# Nanobody design against a Kribbella DUF600 family protein

The target was a DUF600 family protein from Kribbella, and the sequence used may represent one domain of it.

Target sequence: MSIPDQASLETIGLAMVKGVPEGWAKAVLTVSAVAATMETQLAVEMLDGSVEAGLSIDVEAQMACDDLRDAMYEEGKGTWYNAVFSVTPGDGIEAEFDYDNPPFDGGGTPDLLEDDQRAYPRDAVHLPSWHPSRSE

Starting nanobody (VHH): EVQLVESGGGVVQPGGSLRLSCAASGSISSILIAAWYRQAPGKQRELVALITSVGGISSADSVKGRFTISRVNAKDTVYLQMNSLRPEDTALYYCYMFIGSGGRLDDYWGQGTLVTVSS

Computed backbone of the complex, before any changes:
Amino acid sequence: MSIPDQASLETIGLAMVKGVPEGWAKAVLTVSAVAATMETQLAVEMLDGSVEAGLSIDVEAQMACDDLRDAMYEEGKGTWYNAVFSVTPGDGIEAEFDYDNPPFDGGGTPDLLEDDQRAYPRDAVHLPSWHPSRSE
Amino acid sequence: EVQLVESGGGVVQPGGSLRLSCAASGSISSILIAAWYRQAPGKQRELVALITSVGGISSADSVKGRFTISRVNAKDTVYLQMNSLRPEDTALYYCYMFIGSGGRLDDYWGQGTLVTVSS
């Protein structure tokens, strides 16, 4: 597993806690990306158990997510398609990176996935079975 | 290499006030979250109040209107002003910070400062 770039994590973490409402307990940022396309969703879990979903992060933080994805590229292994960042006061930040499941919950087009393979090549052993660039 | 130094605990009568202070030292790029937690004997540690890098505040219901968290960005210091203190506020109070420092993003805890409210 690649080590995440620290400057990007600081930018992402700051954006996640920026503007959270009073009474928040946990911020969760979900990122899905392929080629030059990225979708982000911020959800805030509240102390009372409710969830405020559908929040967005600013463009600087979206660029930091993209920079992190680029920095985590490993030759022949590609980079991640999905990530989840969680910030909980008292527990810091946790990050989970998903290299194997489709971006956008399967909504990525073959053209986008093939563009991603050109930008971040994976050897056949690391290319998921669902990926359109998989030969034979 | 970040260190948190707490101060301001002590013994106070009910209805009194105390101001807790926590200063972060070392090479710090940002303090994303600063908070105070407390732990009374026989109880679990609980959040008292927190403040984010942009000034967003959360407080436990039990201390709302009595305790105020604040920060001074230029000094990397967070404060807890505790007013109208009650015996149930007796606890060990811990400073917590979530900090970017020297290429790391980590959480840090102070050693605790004791607050005793008794007549």

The site comprised helical residues between Gln6 and Lys18, the loop from Val20 to Trp24, and a strand-loop-strand segment from Val87 to Ile93. Numbering ran sequentially along each chain and followed no antibody scheme.

All structures and outcomes were computed, not measured, so every change in binding reflects a prediction about the interface. Each variant was compared with the reference, the best design up to that point. The first reference was the starting nanobody, which could not be placed on the target with confidence.

## 1. A34M

A34M appeared to impair predicted binding to the target. It replaced a small CDR1 alanine with a long, flexible methionine. Neither design had a reliable pose, so contacts could not explain the result, and Ala34 was kept.

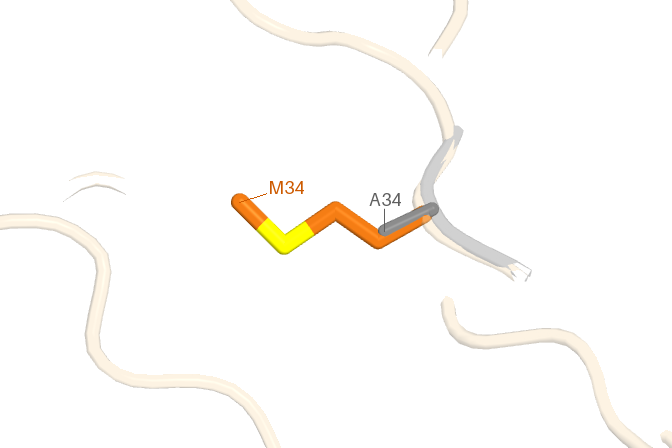
A34M, with the old binder overlaid on the new pose and no target residue near enough to draw; close-ups show old side chains in gray, new ones in orange and target residues in blue. These views use one predicted model apiece and draw its polar contacts as dashes; the discussion ignores those that don't recur across predictions.

## 2. F98D

Relative to the reference, F98D seemed to disfavor complex formation in the prediction. An aromatic ring in CDR3 gave way to a short, charged side chain. The pose stayed uncertain, leaving the loss of hydrophobic surface only a possible cause. Phe98 stayed.

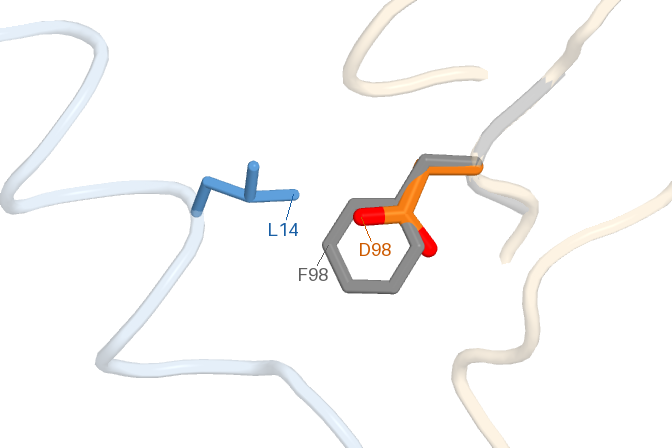
F98D near target Leu14, with the old binder overlaid on the new pose.

## 3. V54L

Following V54L, the target was predicted to be bound less well than by the reference. This CDR2 side chain grew longer while staying hydrophobic. No dependable contacts were available for either residue, and the substitution was dropped.

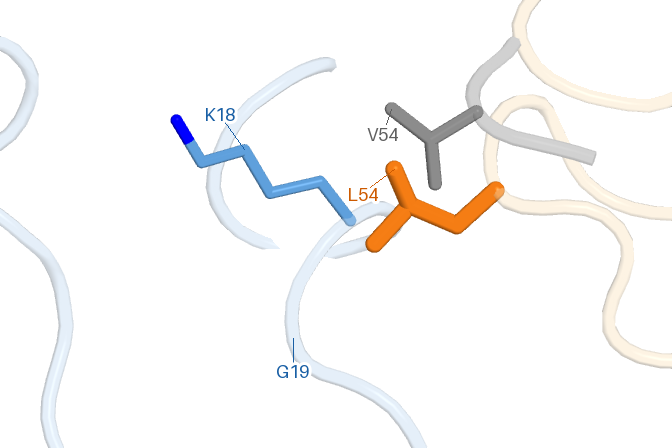
V54L beside target Lys18 and Gly19.

## 4. V54R

V54R gave a worse predicted binder. Arginine added length and positive charge to the same CDR2 position, again without a trustworthy pose. Since leucine had also fared worse, the compact shape of valine may have mattered, and Val54 was retained.

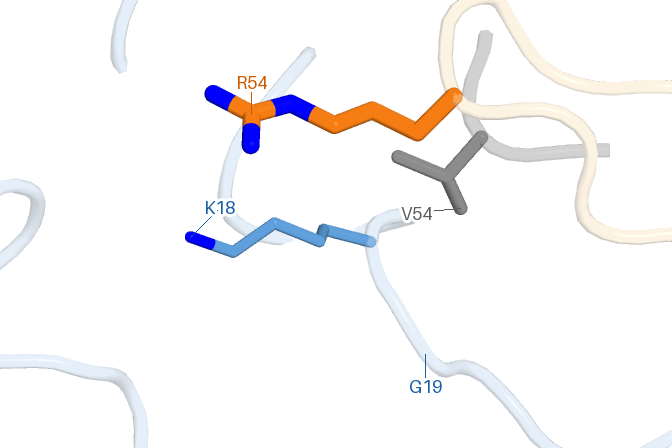
V54R with target Lys18 and Gly19.

## 5. D107L

D107L, within the binder's CDR3, disfavored modelled binding. Leucine is similar in shape to aspartate but lacks its charge and side-chain hydrogen bonding. Both poses were too uncertain to show whether that mattered, and the reference was unchanged.

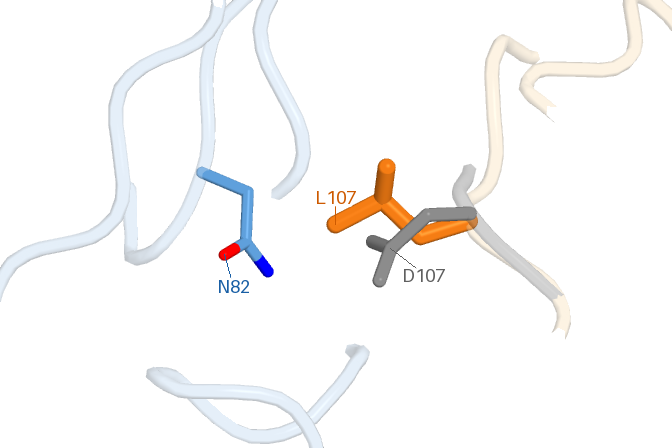
D107L near target Asn82, with the old binder overlaid on the new pose.

## 6. S58D

S58D appeared to weaken predicted binding. It exchanged a small CDR2 hydroxyl for a carboxylate, which is costlier to bury and cannot donate hydrogen bonds. No contacts could be assigned with confidence before or after, so the cause remained open. Ser58 was kept.

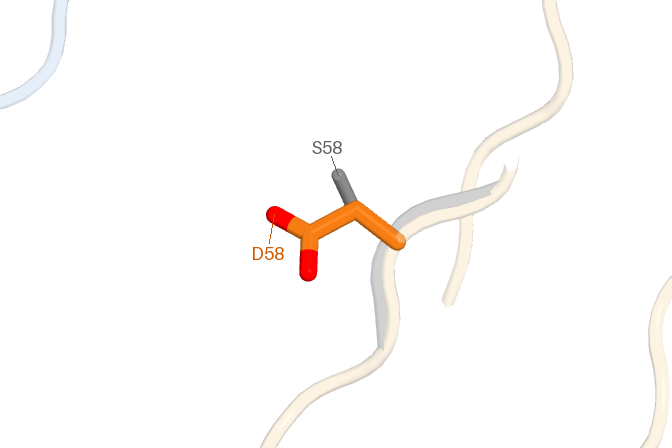
S58D, with the old binder overlaid on the new pose and no target residue in range.

## 7. G100K

Compared with the reference, G100K was predicted to disfavor complex formation. Lysine added bulk and charge to CDR3 and removed the backbone freedom of glycine. The uncertain poses could not distinguish these effects, and Gly100 stayed.

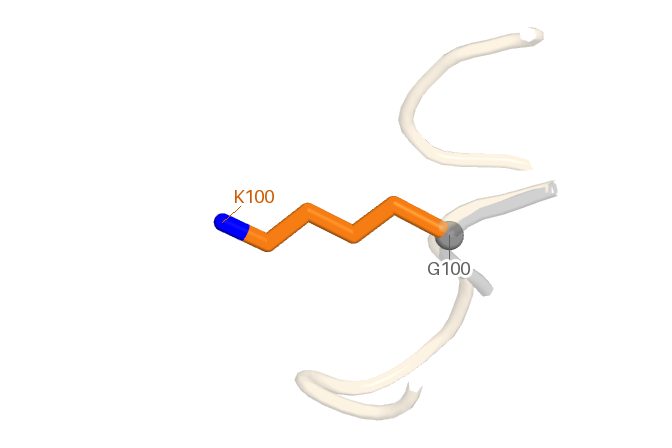
G100K, with the old binder overlaid on the new pose and no target residue close enough to show.

## 8. S58M

After S58M, the target was expected to be bound worse than by the reference. The CDR2 position again had no reliable contacts. Both a charged and a nonpolar replacement had now fared worse, suggesting a role for serine's small size or its hydroxyl. The substitution was discarded.

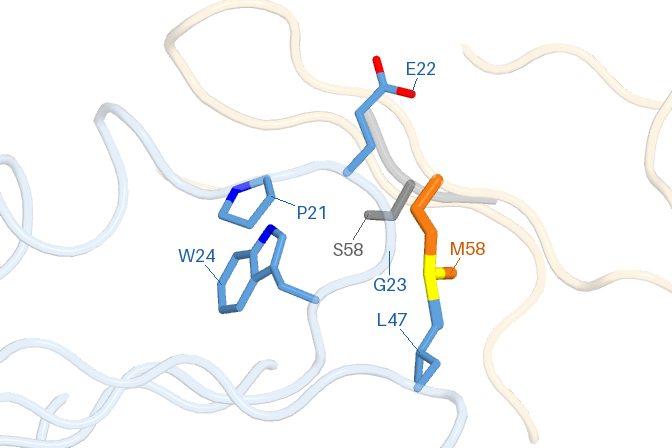
S58M near target Pro21, Glu22, Gly23, Trp24 and Leu47.

## 9. S30R

S30R produced a poorer binder in the prediction. A long, basic side chain in CDR1 could in principle pair with an acidic target residue, but the complex remained too poorly defined to establish any pairing or explain the loss. Ser30 was retained.

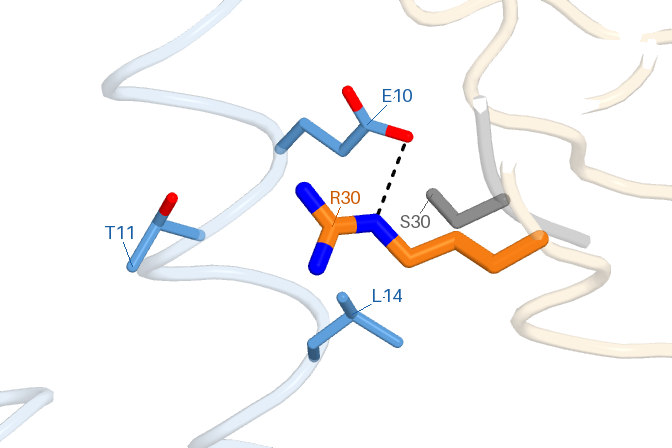
S30R beside target Glu10, Thr11 and Leu14.

## 10. R104S

R104S, in CDR3, favored predicted binding and became the reference. With arginine the nanobody had no reliable placement, whereas the variant settled into a pose in which Ser104 lightly brushed target Gln6 and Glu10.

Such slight contact suggested that the gain came mostly from removing the arginine. A small, neutral side chain may have let the loop approach the target helix more closely.

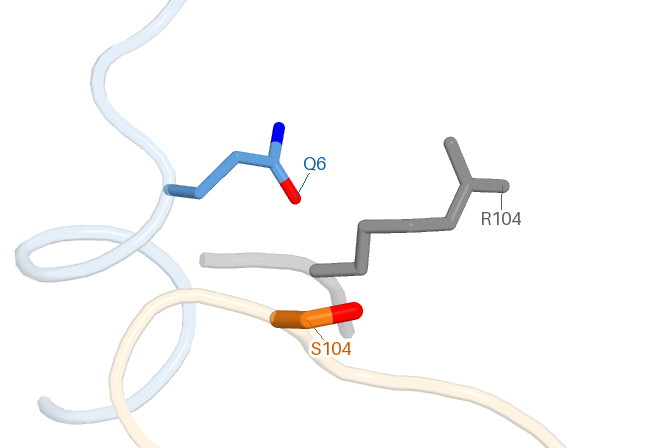
R104S next to target Gln6.

## 11. D107Q

D107Q appeared to impair predicted binding severely. In the reference, CDR3 residue Asp107 only grazed target Gly90, Asp91 and Gly92, and with glutamine the pose became unreliable. Those light contacts did not explain so large a loss. Leucine had also fared worse here, so the carboxylate may have helped shape the binder's own loop. Asp107 stayed.

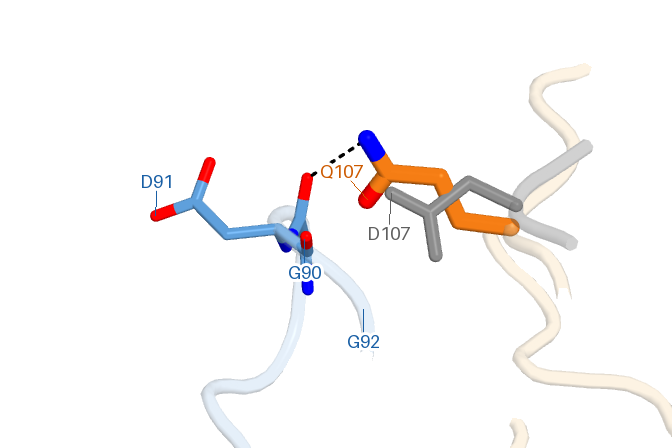
D107Q beside target Gly90, Asp91 and Gly92.

## 12. S104D

Relative to the reference, S104D seemed to disfavor the modelled complex. Ser104 had lain at the edge of target Gln6 and Glu10, while the aspartate variant could not be placed confidently. Repulsion from Glu10 was plausible, but arginine had also done worse than serine, so a preference for a small, uncharged residue fitted the results better. Ser104 was kept.

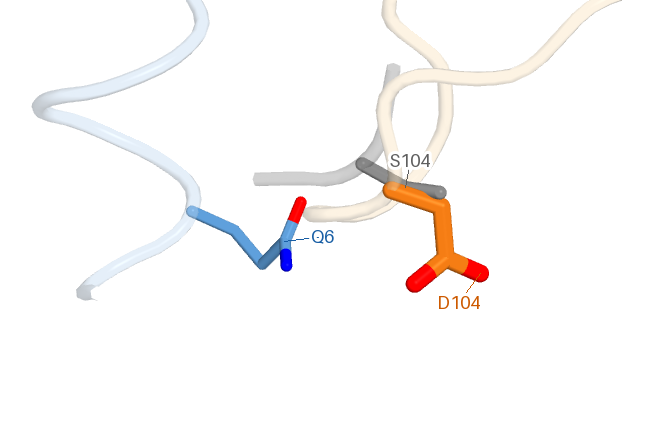
S104D next to target Gln6.

## 13. Y96H

Following Y96H, the target was predicted to be bound far worse than by the reference. Tyr96, at the base of CDR3, had rested against target Pro89 and Gly90 and hydrogen-bonded to the Gly90 backbone. With histidine no dependable pose remained. Its smaller, more polar ring probably could neither cover that loop as well nor reach as far as the tyrosine hydroxyl. Tyr96 was retained.

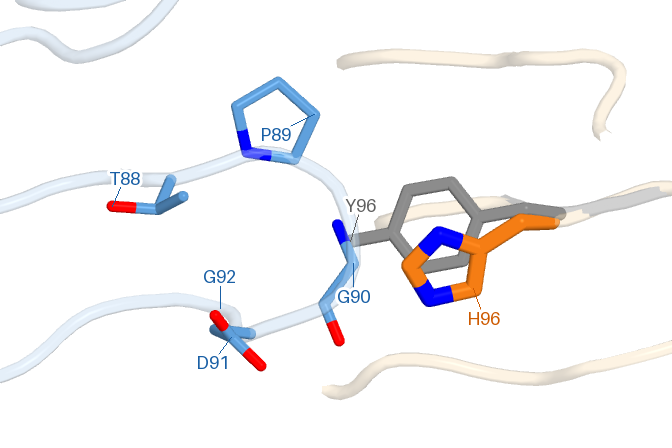
Y96H by target Thr88 to Gly92, with the variant overlaid on the earlier pose.

## 14. G103K

G103K gave a much worse predicted binder. The backbone of CDR3 residue Gly103 had hydrogen-bonded to target Glu10, and the lysine variant lost its defined placement. Although lysine could in principle form a salt bridge with glutamate, this close backbone approach probably depended on glycine's flexibility or lack of a side chain. Gly103 stayed.

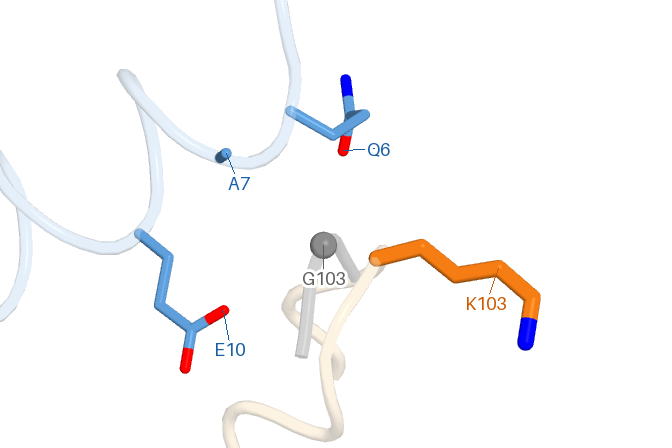
G103K near target Gln6, Ala7 and Glu10, with the variant overlaid on the earlier pose.

## 15. S58F

S58F, within CDR2, strongly disfavored predicted binding. Ser58 had sat against target Gly23 and hydrogen-bonded to the backbone of Gly23 and Trp24. With phenylalanine the pose was no longer trustworthy.

Aspartate, methionine and phenylalanine are all larger than serine and lack its hydroxyl. Their losses were consistent with a tight spot that suited a small hydrogen-bond donor, and Ser58 was kept.

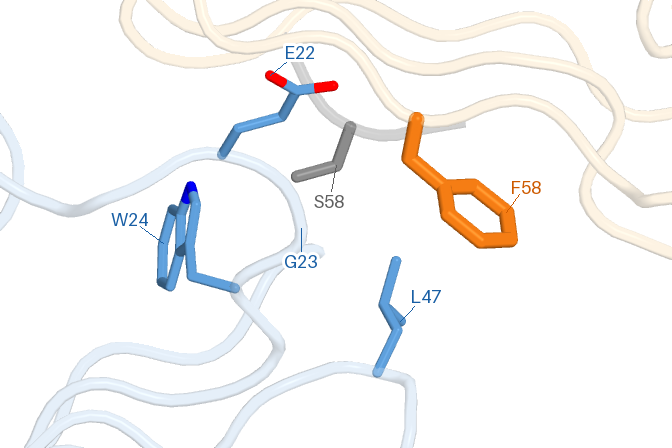
S58F near target Glu22, Gly23, Trp24 and Leu47.

## 16. S29H

S29H appeared to improve predicted binding greatly and was carried forward as the reference. Ser29 in CDR1 had hydrogen-bonded to target Glu10. Histidine preserved that bond and also laid its ring against the glutamate, probably giving a fuller fit to the helix.

Contacts shifted elsewhere too. Binder Lys64 gained a salt bridge with target Glu22, while binder Thr52 lost its packing against target Val17 and Trp24. Part of the gain may therefore have come from a reseating of the nanobody.

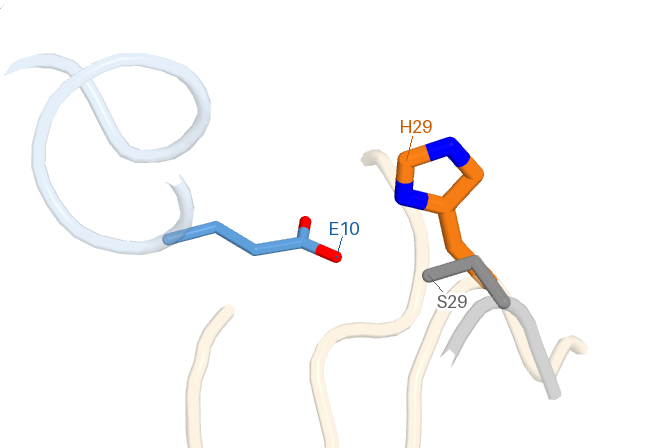
S29H beside target Glu10.

## 17. I57L

Relative to the reference, I57L seemed to leave predicted complex formation about the same. Isoleucine and leucine at this CDR2 position both made only glancing contact with target Glu22. Swapping hydrophobic isomers at the rim of the interface presumably changed little, and Ile57 stayed.

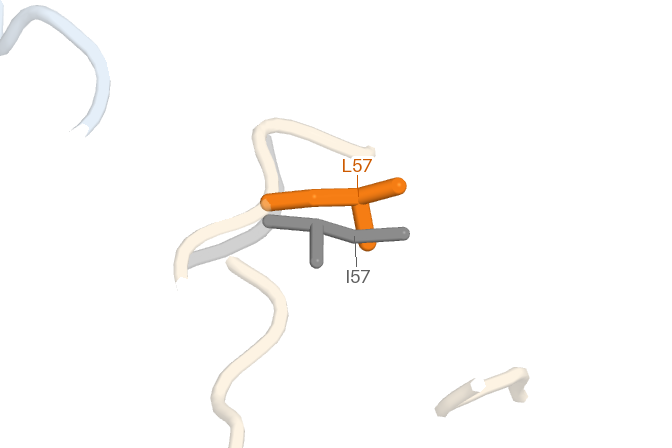
I57L, with no target residue near enough to draw.

## 18. L32F

After L32F, the target was expected to be bound much worse than by the reference. Leu32 in CDR1 had nestled against target Gly13 and Leu14, and the phenylalanine variant had no reliable pose. A glycine leaves a shallow hollow on a helix surface, which may have suited leucine but not a larger, rigid ring. Leu32 was retained.

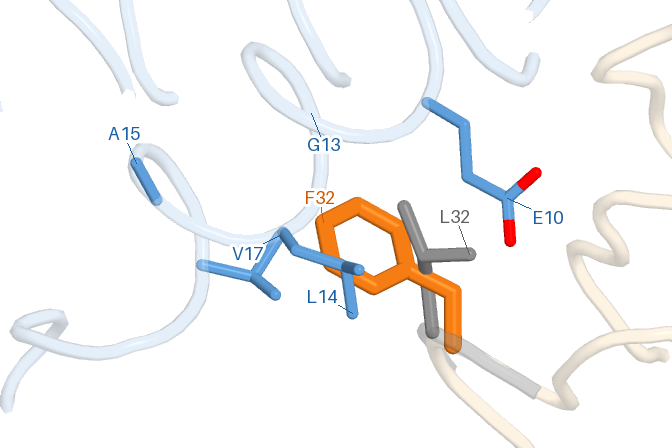
L32F by target Glu10, Gly13, Leu14, Ala15 and Val17, with the variant overlaid on the earlier pose.

## The resulting design

The best design carried R104S and S29H. It was predicted to bind far better than the starting nanobody, with a moderately confident interface.

Final sequence: EVQLVESGGGVVQPGGSLRLSCAASGSIHSILIAAWYRQAPGKQRELVALITSVGGISSADSVKGRFTISRVNAKDTVYLQMNSLRPEDTALYYCYMFIGSGGSLDDYWGQGTLVTVSS

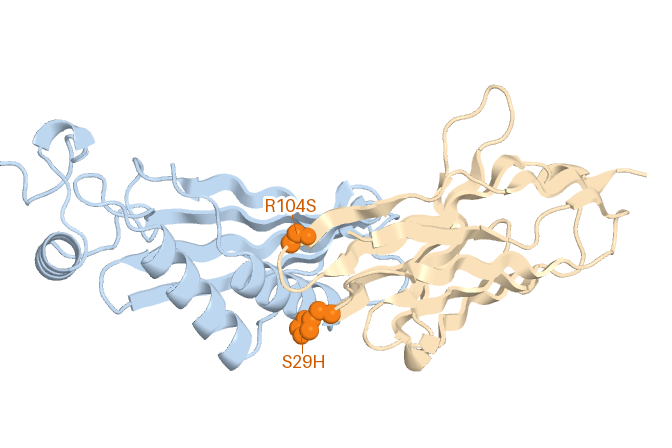
The whole final complex, with the target in pale blue, the binder in pale orange and the side chains that differ from the start as orange spheres.

## What the target wanted from a binder

Along the target helix, the predictions favored hydrogen bonds to Glu10 beside close hydrophobic packing. Binder His29 and Ser30 bonded to Glu10, with the histidine ring adding contact. Leu32 covered target Gly13 and Leu14, and binder Val54 lay against target Lys18. Binder Leu105 touched target Leu9 and Ile93 and bonded to Gln6 through its backbone. Next to it, glycine was preferred at binder position 103 and a small, neutral residue at 104.

At the target's Val87 to Ile93 segment, the modelled interface relied on aromatic side chains. Binder Tyr96 covered Pro89 and Gly90 and bonded to the backbone of Gly90 and Gly92, while Phe98 met Val87, Gly92 and Ile93. From the binder framework, Tyr37 bonded to the backbone of Pro89 and Gly90, and Trp109 rested on Gly90.

Around the target's Val20 to Trp24 loop, the predictions favored a small hydroxyl at binder position 58, bonded to the Gly23 backbone. Binder Ile33 and Leu50 provided hydrophobic cover for target Trp24 and Pro89, and binder Lys64 paired with target Glu22. These three residues, like Tyr37, Leu105 and Trp109, were never varied, so their roles rested on the modelled pose alone.

The predictions argued against added bulk at binder positions 32, 58 and 103, a charged residue at 104, and replacing Tyr96 or Asp107. With less structural support, they also disfavored the substitutions tried at Ser30, Ala34, Val54, Phe98 and Gly100. Long, basic side chains fared worse wherever they were introduced, despite the acidic residues in the site.